Q: A lone tryptophan sits on a loop in the binding site of this target, a bacterial DsrE family protein. The binder is a nanobody.

Target sequence: MAEELKLLIHVAQKERWDIATKNALNFLKTAKEGETLKVVLIANGDSVTRCTKCDRALFDNLKQLVLDGGKVFLCENSLRNFEIPKSRLPEVFDTVPAAIRALVDYQRDGWIYVRP

Starting binder: QVQLVESGGGLVQAGGSLRLSCAASGFTVSNNNMGWYRQAPGKEREFVAAIFARGGSTYYADSVKGRFTISRDNAKNTVYLQMNSLKPEDTAVYYCAVNKFDPSNIRDFGIYWGQGTQVTVSS

Computed backbone of the complex, before any changes:
Amino acid sequence: MAEELKLLIHVAQKERWDIATKNALNFLKTAKEGETLKVVLIANGDSVTRCTKCDRALFDNLKQLVLDGGKVFLCENSLRNFEIPKSRLPEVFDTVPAAIRALVDYQRDGWIYVRP
Amino acid sequence: QVQLVESGGGLVQAGGSLRLSCAASGFTVSNNNMGWYRQAPGKEREFVAAIFARGGSTYYADSVKGRFTISRDNAKNTVYLQMNSLKPEDTAVYYCAVNKFDPSNIRDFGIYWGQGTQVTVSS
């Protein structure tokens, strides 16, 4: 009866962080008996520019998401394009070399894609 | 193979202290976000404390701030929870957890739990 539900949320615009993060948190709260829920956020484009100076509310939600088992990845190509060094990122963020490749790899592994 | 083995639980009087240990194998503690959670009878599992891999930042549930301290010993691959000023409402099974992550292998992803250690605080 164990079932694994894998949600992949793509954040392509900086304005979408709040709803994307809330969607992830809400998803994790829907677990039914016997279900394992996983959620990954992958961000690229100008969405990465909001990550060095998250407001308090967004940071607290991202912290809670990571503490609940979620992962938040930023595109290294996008970070480079905006000249954001990894050392300036809050600890809730990890990175992937190229977000578009990670999006493909996750979907091939059965993750369900959503772009809020 | 990820394994987390909690120890150090027991019966303690209110106001007392306990130190929980979580011995980890199959991954490196300092490379992963680690946490402690607890579950009282009839309640949902709740977050207690976490230590982040990047930067070693620590976070606590409001109910335990100032009383509990999470730490890690990288040489022993072990995470600790120092619990001071214990209250009866801290009575629960305490679970160690890792939020496993490997960017080179996306299938190696998820939160893994230990089997738990009982903490009982008597008034």
């Amino acid at each position: 009866m164990a079932e694994e539900l894998k949600l992949l949320i793509h954040v392509a615009q900086k304005e979408r962080w709040d709803i994307a993060t809330k969607n992830a948190l809400n998803f994790l709260k829907t677990a039914k008996e016997g279900e394992t829920l996983k959620v990954v956020l992958i961000a690229n484009g100008d969405s990465v520019t909001r990550c060095t100076k998250c407001d308090r509310a967004l940071f607290d939600n991202l912290k809670q998401l990571v503490l609940d088992g979620g992962k938040v990845f930023l595109c290294e190509n996008s970070l480079r394009n905006f000249e954001i060094p990894k050392s300036r990122l809050p600890e809730v963020f990890d990175t992937v070399p190229a977000a578009i490749r990670a999006l493909v790899d996750y979907q091939r592994d059965g993750w369900i894609y959503v772009r809020p | 193979q990820v394994q987390l083995v909690e120890s150090g639980g027991g019966l303690v009087q209110a106001g007392g202290s306990l130190r929980l240990s979580c011995a980890a194998s199959g991954f490196t503690v300092s490379n992963n976000n680690m946490g402690w959670y607890r579950q009282a009878p009839g309640k949902e599992r709740e977050f207690v404390a976490a230590i982040f891999a990047r930067g070693g930042s620590t976070y606590y549930a409001d109910s335990v701030k100032g009383r509990f301290t999470i730490s890690r010993d990288n040489a022993k691959n072990t995470v600790y929870l120092q619990m001071n000023s214990l209250k009866p409402e801290d009575t629960a099974v305490y679970y160690c957890a890792v939020n496993k992550f490997d960017p080179s292998n996306i299938r190696d992803f998820g939160i893994y739990w230990g089997q738990g250690t009982q903490v009982t605080v008597s008034s």

How do they meet?

A: All structures and binding effects here are computed rather than measured. Numbering runs sequentially along each chain, not by an antibody scheme. The binder's CDR2 loop covers the target's Val66, Leu67 and Glu91. Its CDR3 loop crosses the target strands bearing Lys38, Lys71 and Phe73, reaching that tryptophan, Trp111, and a helix bearing Asp105, Tyr106 and Asp109. Each step is compared with the reference, the best design so far.

Q: Is a variant with phenylalanine 52 to valine, serine 57 to threonine and glycine 110 to alanine a poorer binder than the start?

A: Yes, it is predicted to be much poorer. In the reference, binder Phe52 covers target Val66, Leu67 and Val92, while binder Ser57 hydrogen-bonds to target Glu91. Valine may underfill that greasy patch, but the variant cannot be placed reliably.

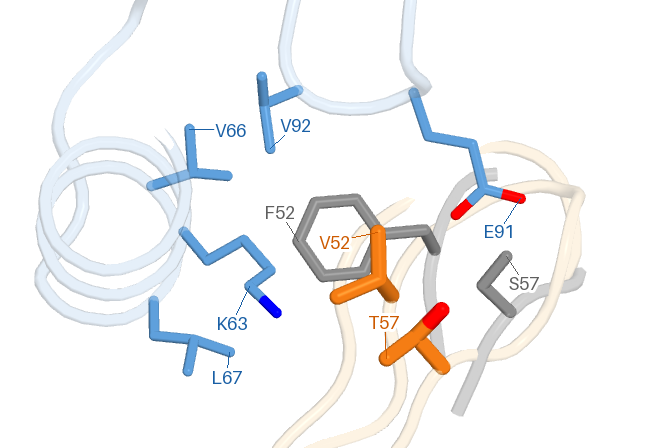
Phenylalanine 52 to valine and serine 57 to threonine near target Val66 and Glu91, with old side chains gray, new ones orange and target residues blue. Here and below, any dashes link polar atoms that lie close in one sampled model; the discussion ignores those that don't recur across predictions.

Q: Arginine 54 to tyrosine, tyrosine 59 to tryptophan and isoleucine 106 to leucine: keep or toss?

A: Toss; predicted binding worsens sharply. Binder Arg54 normally hydrogen-bonds to the target backbone at Leu89, Pro90 and Phe93, and binder Tyr59 to target Glu91. The new rings may not replace those bonds, though no dependable complex emerges to check.

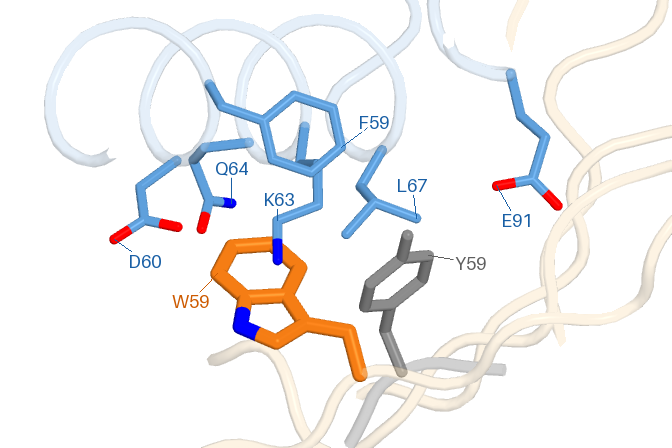
Tyrosine 59 to tryptophan beside target Lys63 and Glu91.

Q: What's the likely effect of arginine 54 to phenylalanine with lysine 100 to tryptophan?

A: Likely a large loss in binding. Neither new ring holds onto the target, and binder Tyr59 loses its bond to target Glu91. Phenylalanine's side chain cannot donate arginine's hydrogen bonds, which plausibly contributes.

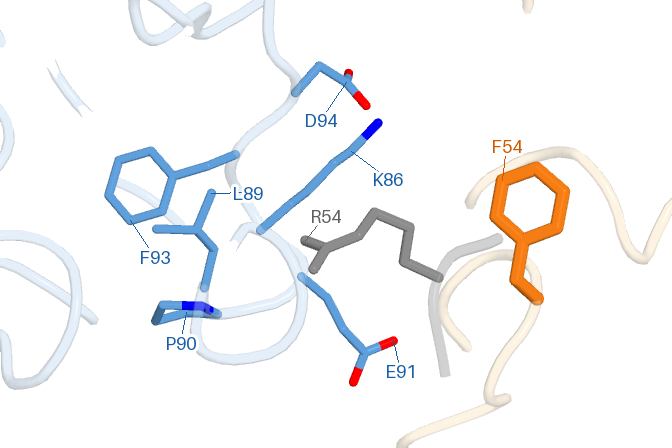
Arginine 54 to phenylalanine beside target Leu89, Pro90 and Phe93.

Q: Would arginine 107 to valine with phenylalanine 109 to lysine be expected to raise or lower binding?

A: Lower it, most likely. The binder gives up a salt bridge to target Asp109. Its Lys109 retains a backbone hydrogen bond to target Lys38 but loses the ring's packing, including against target Val40 and Trp111. A positive charge probably sits poorly near two target lysines.

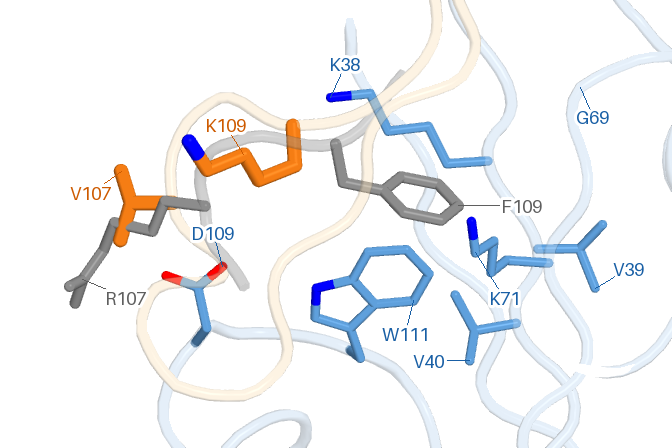
Arginine 107 to valine and phenylalanine 109 to lysine near target Lys38, Asp109 and Trp111.

Q: How is the thermodynamic favourability of binding affected by isoleucine 106 to tyrosine, arginine 107 to leucine and phenylalanine 109 to leucine?

A: It is predicted to go up, and all three edits enter the reference. Binder Tyr106 adds packing against target Val96 and Ala102, hydrogen-bonds to target Asp105, and bonds through its backbone to the target's own Tyr106. Binder Leu107 lies along that helix without the salt bridge, while binder Leu109 reaches target Phe73. The broader fit may explain the gain, though no edit earns sole credit.

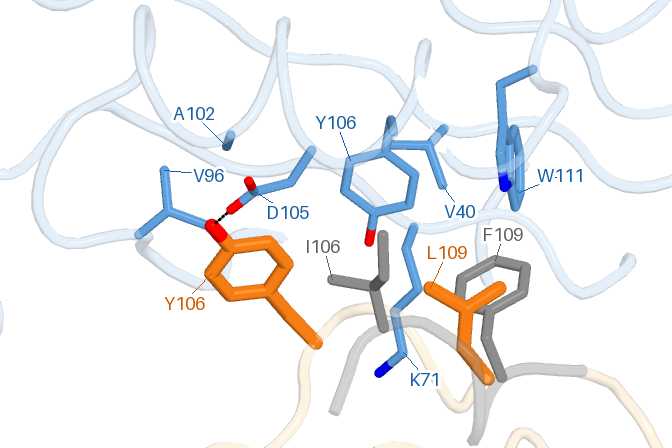
Isoleucine 106 to tyrosine and phenylalanine 109 to leucine near target Val96, Asp105 and Trp111.

Q: What happens when the binder carries arginine 54 to tyrosine, leucine 107 to tyrosine and isoleucine 111 to valine?

A: Predicted binding deteriorates badly. There is no trustworthy arrangement to inspect, but removing the backbone-binding Arg54 from the binder is again a suspect.

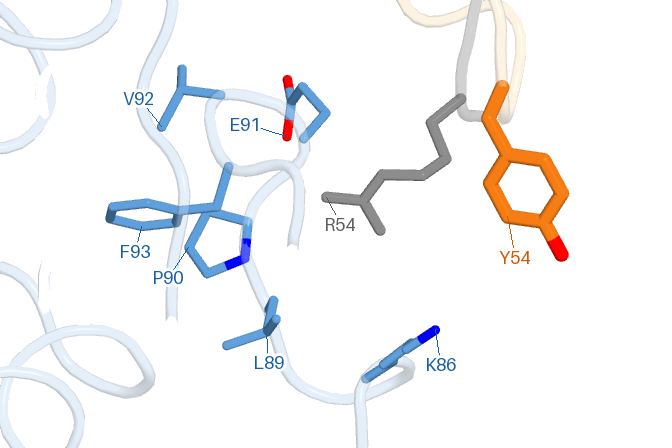
Arginine 54 to tyrosine, overlaid on the reference pose near target Leu89, Pro90 and Phe93.

Q: Does leucine 107 to phenylalanine with glycine 110 to glutamate make a poorer binder?

A: Yes, far poorer in the prediction. Binder Phe107 misses target Asp109, and binder Glu110 finds no lasting partner. Binder Asn99 also loses its hold on target Gly69 and Gly70, suggesting a wider disturbance of CDR3.

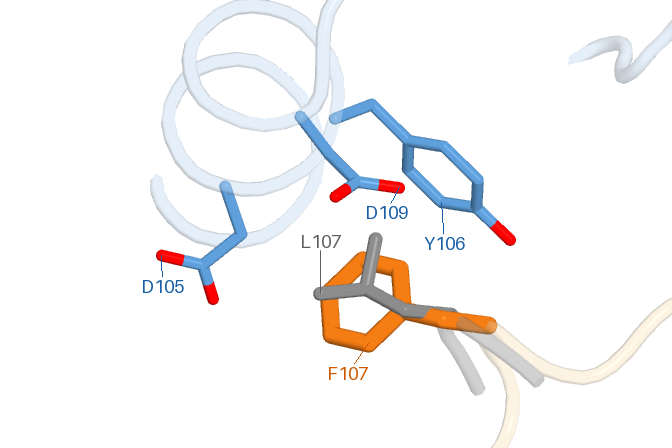
Leucine 107 to phenylalanine beside target Asp105, Tyr106 and Asp109.

Q: Phenylalanine 101 to tyrosine and isoleucine 111 to leucine: keep or toss?

A: Keep; modelled binding improves, making this the reference. Binder Tyr101 preserves the ring's contacts with target Lys71, Phe73 and Asp94 and adds a hydrogen bond to the backbone of target Thr95. Binder Leu111 rests on target Gly69, as isoleucine does. The added hydroxyl is a plausible cause, although either edit could contribute.

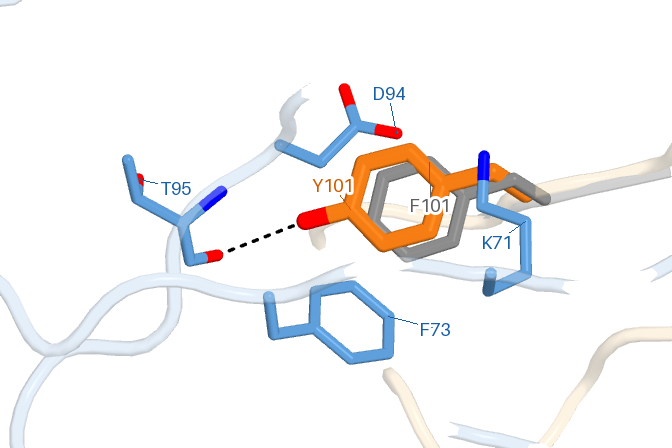
Phenylalanine 101 to tyrosine beside target Phe73, Asp94 and Thr95.

Q: What's the likely effect of leucine 107 to lysine with leucine 111 to histidine?

A: A steep loss in predicted binding. Binder Lys107 forms a salt bridge with target Asp109 but leaves target Tyr106, while binder His111 still meets target Gly69. Pairing charges apparently cannot make up for replacing two nonpolar side chains.

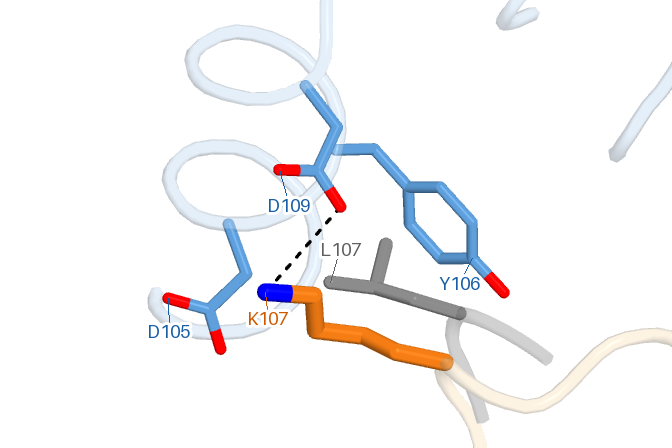
Leucine 107 to lysine beside target Asp105, Tyr106 and Asp109.

Q: Would tyrosine 101 to isoleucine with tyrosine 106 to phenylalanine be expected to raise or lower binding?

A: Lower it, most likely. Hydrogen bonds to target Thr95 and Asp105 disappear, and binder Phe106 packs only against target Val96. Both hydroxyls are gone, which suggests that they help seat the rings.

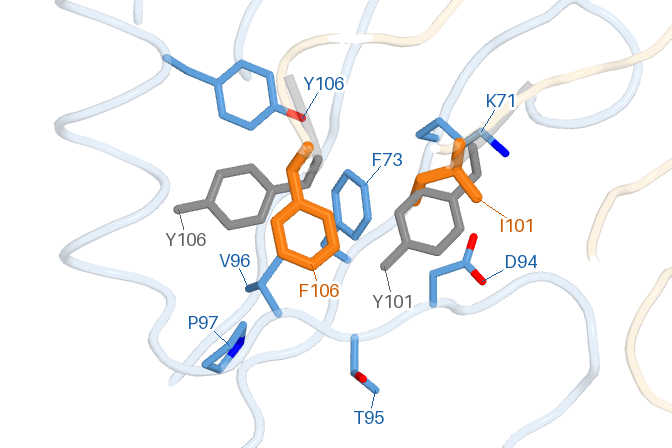
Tyrosine 101 to isoleucine and tyrosine 106 to phenylalanine near target Phe73, Thr95 and Val96.

Q: How do leucine 109 to tyrosine and glycine 110 to leucine affect the favourability of binding?

A: Computed favourability falls a long way. Binder Tyr109 gains a hydrogen bond to the backbone of target Gly69, but loses the bond to target Lys38 and packing against target Phe73 and Tyr106. Binder Leu110 only grazes target Lys71. The extra bulk may displace the loop.

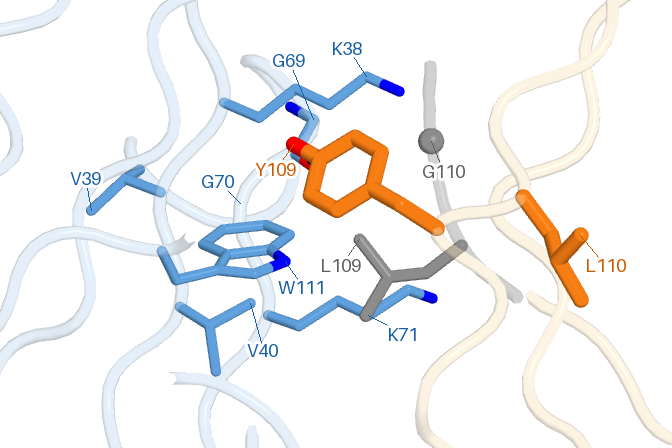
Leucine 109 to tyrosine and glycine 110 to leucine near target Lys38, Gly69 and Lys71.

Q: What happens with asparagine 99 to serine and tyrosine 106 to arginine?

A: Binding is expected to deteriorate greatly. In the reference, binder Asn99 hydrogen-bonds to the target backbone at Val66 and Gly70. Serine may be too short for that, and arginine a poor substitute for a ring, but the variant's placement is too uncertain to tell.

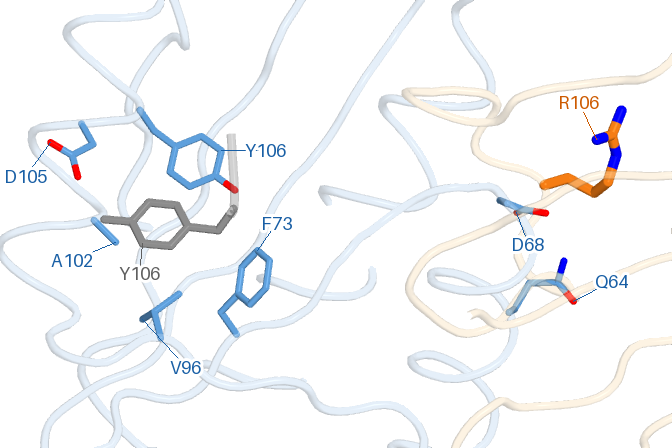
Tyrosine 106 to arginine, overlaid on the reference pose near target Val96, Ala102 and Asp105.

Q: Is the variant with tyrosine 106 to histidine and glycine 110 to phenylalanine a poorer binder?

A: Yes, by a wide predicted margin. Histidine keeps tyrosine's contacts. However, binder Phe110 now presses on target Lys38, and binder Leu109 loses its backbone bond to that lysine. This points tentatively to the glycine replacement.

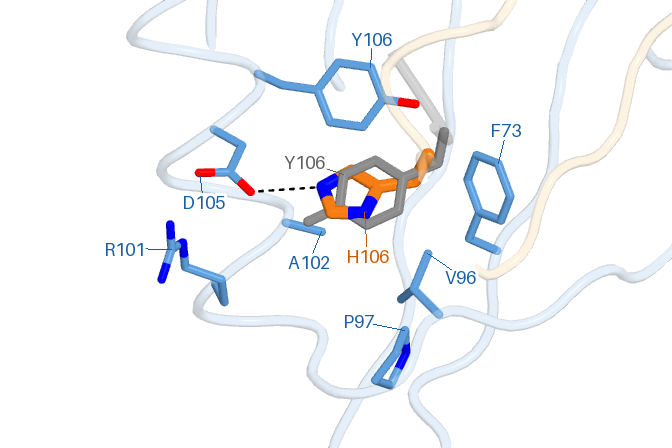
Tyrosine 106 to histidine beside target Val96, Ala102 and Asp105.

Q: Tyrosine 101 to threonine, aspartate 102 to asparagine and tyrosine 106 to lysine: keep or toss?

A: Toss; modelled binding is much weaker. Binder Thr101 merely brushes the target, binder Lys106 retains only packing against target Tyr106, and binder residue 102 has no stable contact either way. Losing both rings and their hydrogen bonds probably loosens CDR3.

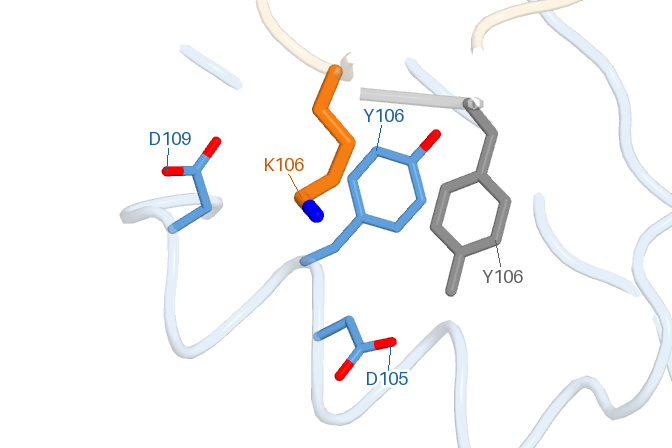
Tyrosine 106 to lysine near target Asp105, Tyr106 and Asp109, with the reference binder overlaid on the new pose.

Q: What's the likely effect of aspartate 102 to asparagine with leucine 111 to phenylalanine?

A: A predicted gain, so both join the reference. Binder Phe111 takes over the contact with target Gly69, binder Asn102 has no regular target partner, and binder Leu109 actually loses packing against target Val40 and Lys71. These contacts do not explain the improvement.

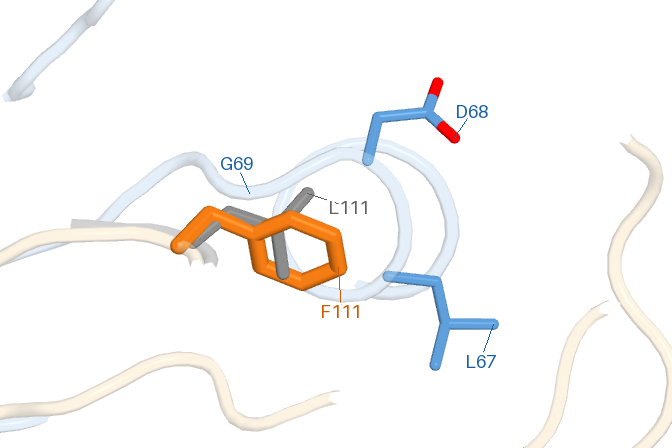
Leucine 111 to phenylalanine beside target Leu67, Asp68 and Gly69.

Q: Would arginine 54 to isoleucine with leucine 109 to tyrosine be expected to raise or lower binding?

A: Lower it, most likely by a lot. Binder Ile54 hardly reaches the loop that arginine grips. Binder Tyr109 packs against target Lys38 without the backbone bond, and binder Tyr101 loses its bond to target Thr95. The added packing seems poor compensation for those hydrogen bonds.

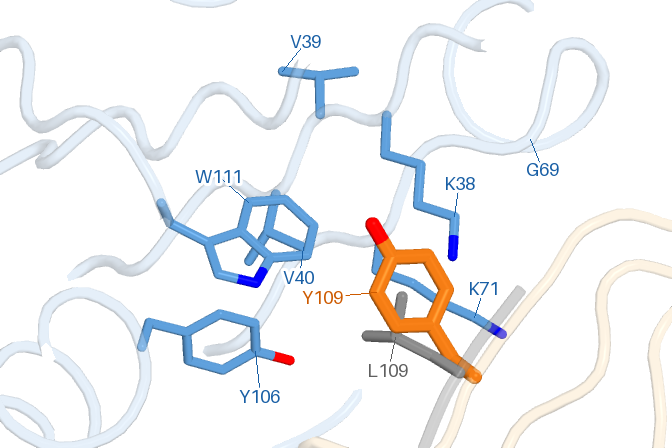
Leucine 109 to tyrosine beside target Lys38, Val40 and Trp111.

Q: How does binding favourability respond to phenylalanine 52 to aspartate, leucine 109 to phenylalanine and phenylalanine 111 to glutamine?

A: It drops heavily in the prediction, with no convincing bound structure. Binder Asp52 would put a negative charge by a greasy patch and target Glu91. That seems a likelier problem than binder Phe109, which the starting design accommodates.

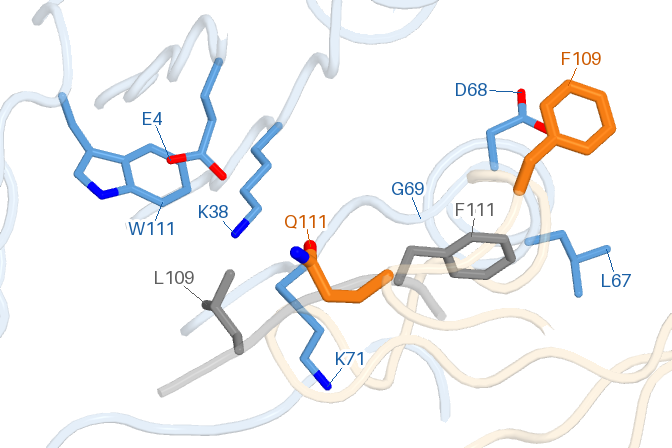
Leucine 109 to phenylalanine and phenylalanine 111 to glutamine, overlaid on the reference pose near target Lys38, Gly69 and Trp111.

Q: Which design comes out best?

A: The one carrying Tyr101, Asn102, Tyr106, Leu107, Leu109 and Phe111. It is predicted to bind far better than the start, with a confidently modelled interface.

Its sequence: QVQLVESGGGLVQAGGSLRLSCAASGFTVSNNNMGWYRQAPGKEREFVAAIFARGGSTYYADSVKGRFTISRDNAKNTVYLQMNSLKPEDTAVYYCAVNKYNPSNYLDLGFYWGQGTQVTVSS

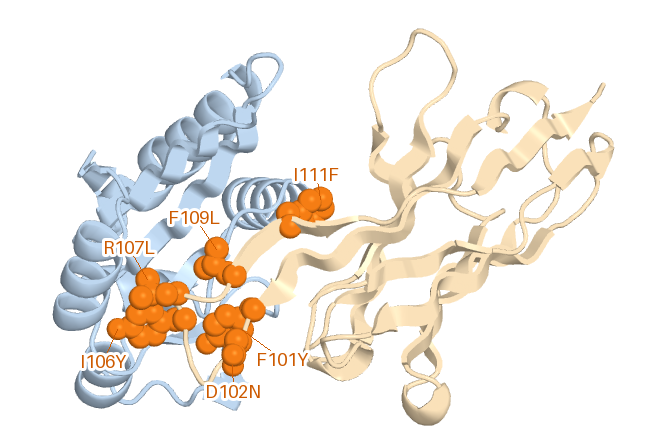
The final complex, with the target pale blue, the binder pale orange and side chains that differ from the start as orange spheres.

Q: What does this target want from a binder?

A: The predictions favor an intact CDR2: Phe52 on the target's nonpolar patch, Arg54 donating hydrogen bonds to its loop backbone, and Ser57 and Tyr59 bonding to target Glu91.

In CDR3, they favor Asn99 against the target backbone and tyrosines at 101 and 106, which combine packing with hydrogen bonds to target Thr95 and Asp105. Leucines suit binder positions 107 and 109, with the latter's backbone bonded to target Lys38, and a large nonpolar side chain suits binder position 111.

They disfavor variants that replace binder Arg54 or Gly110, put positive charge at 106, put lysine or tyrosine at 109, or make 111 polar. Because the edits come in groups, each preference remains an inference.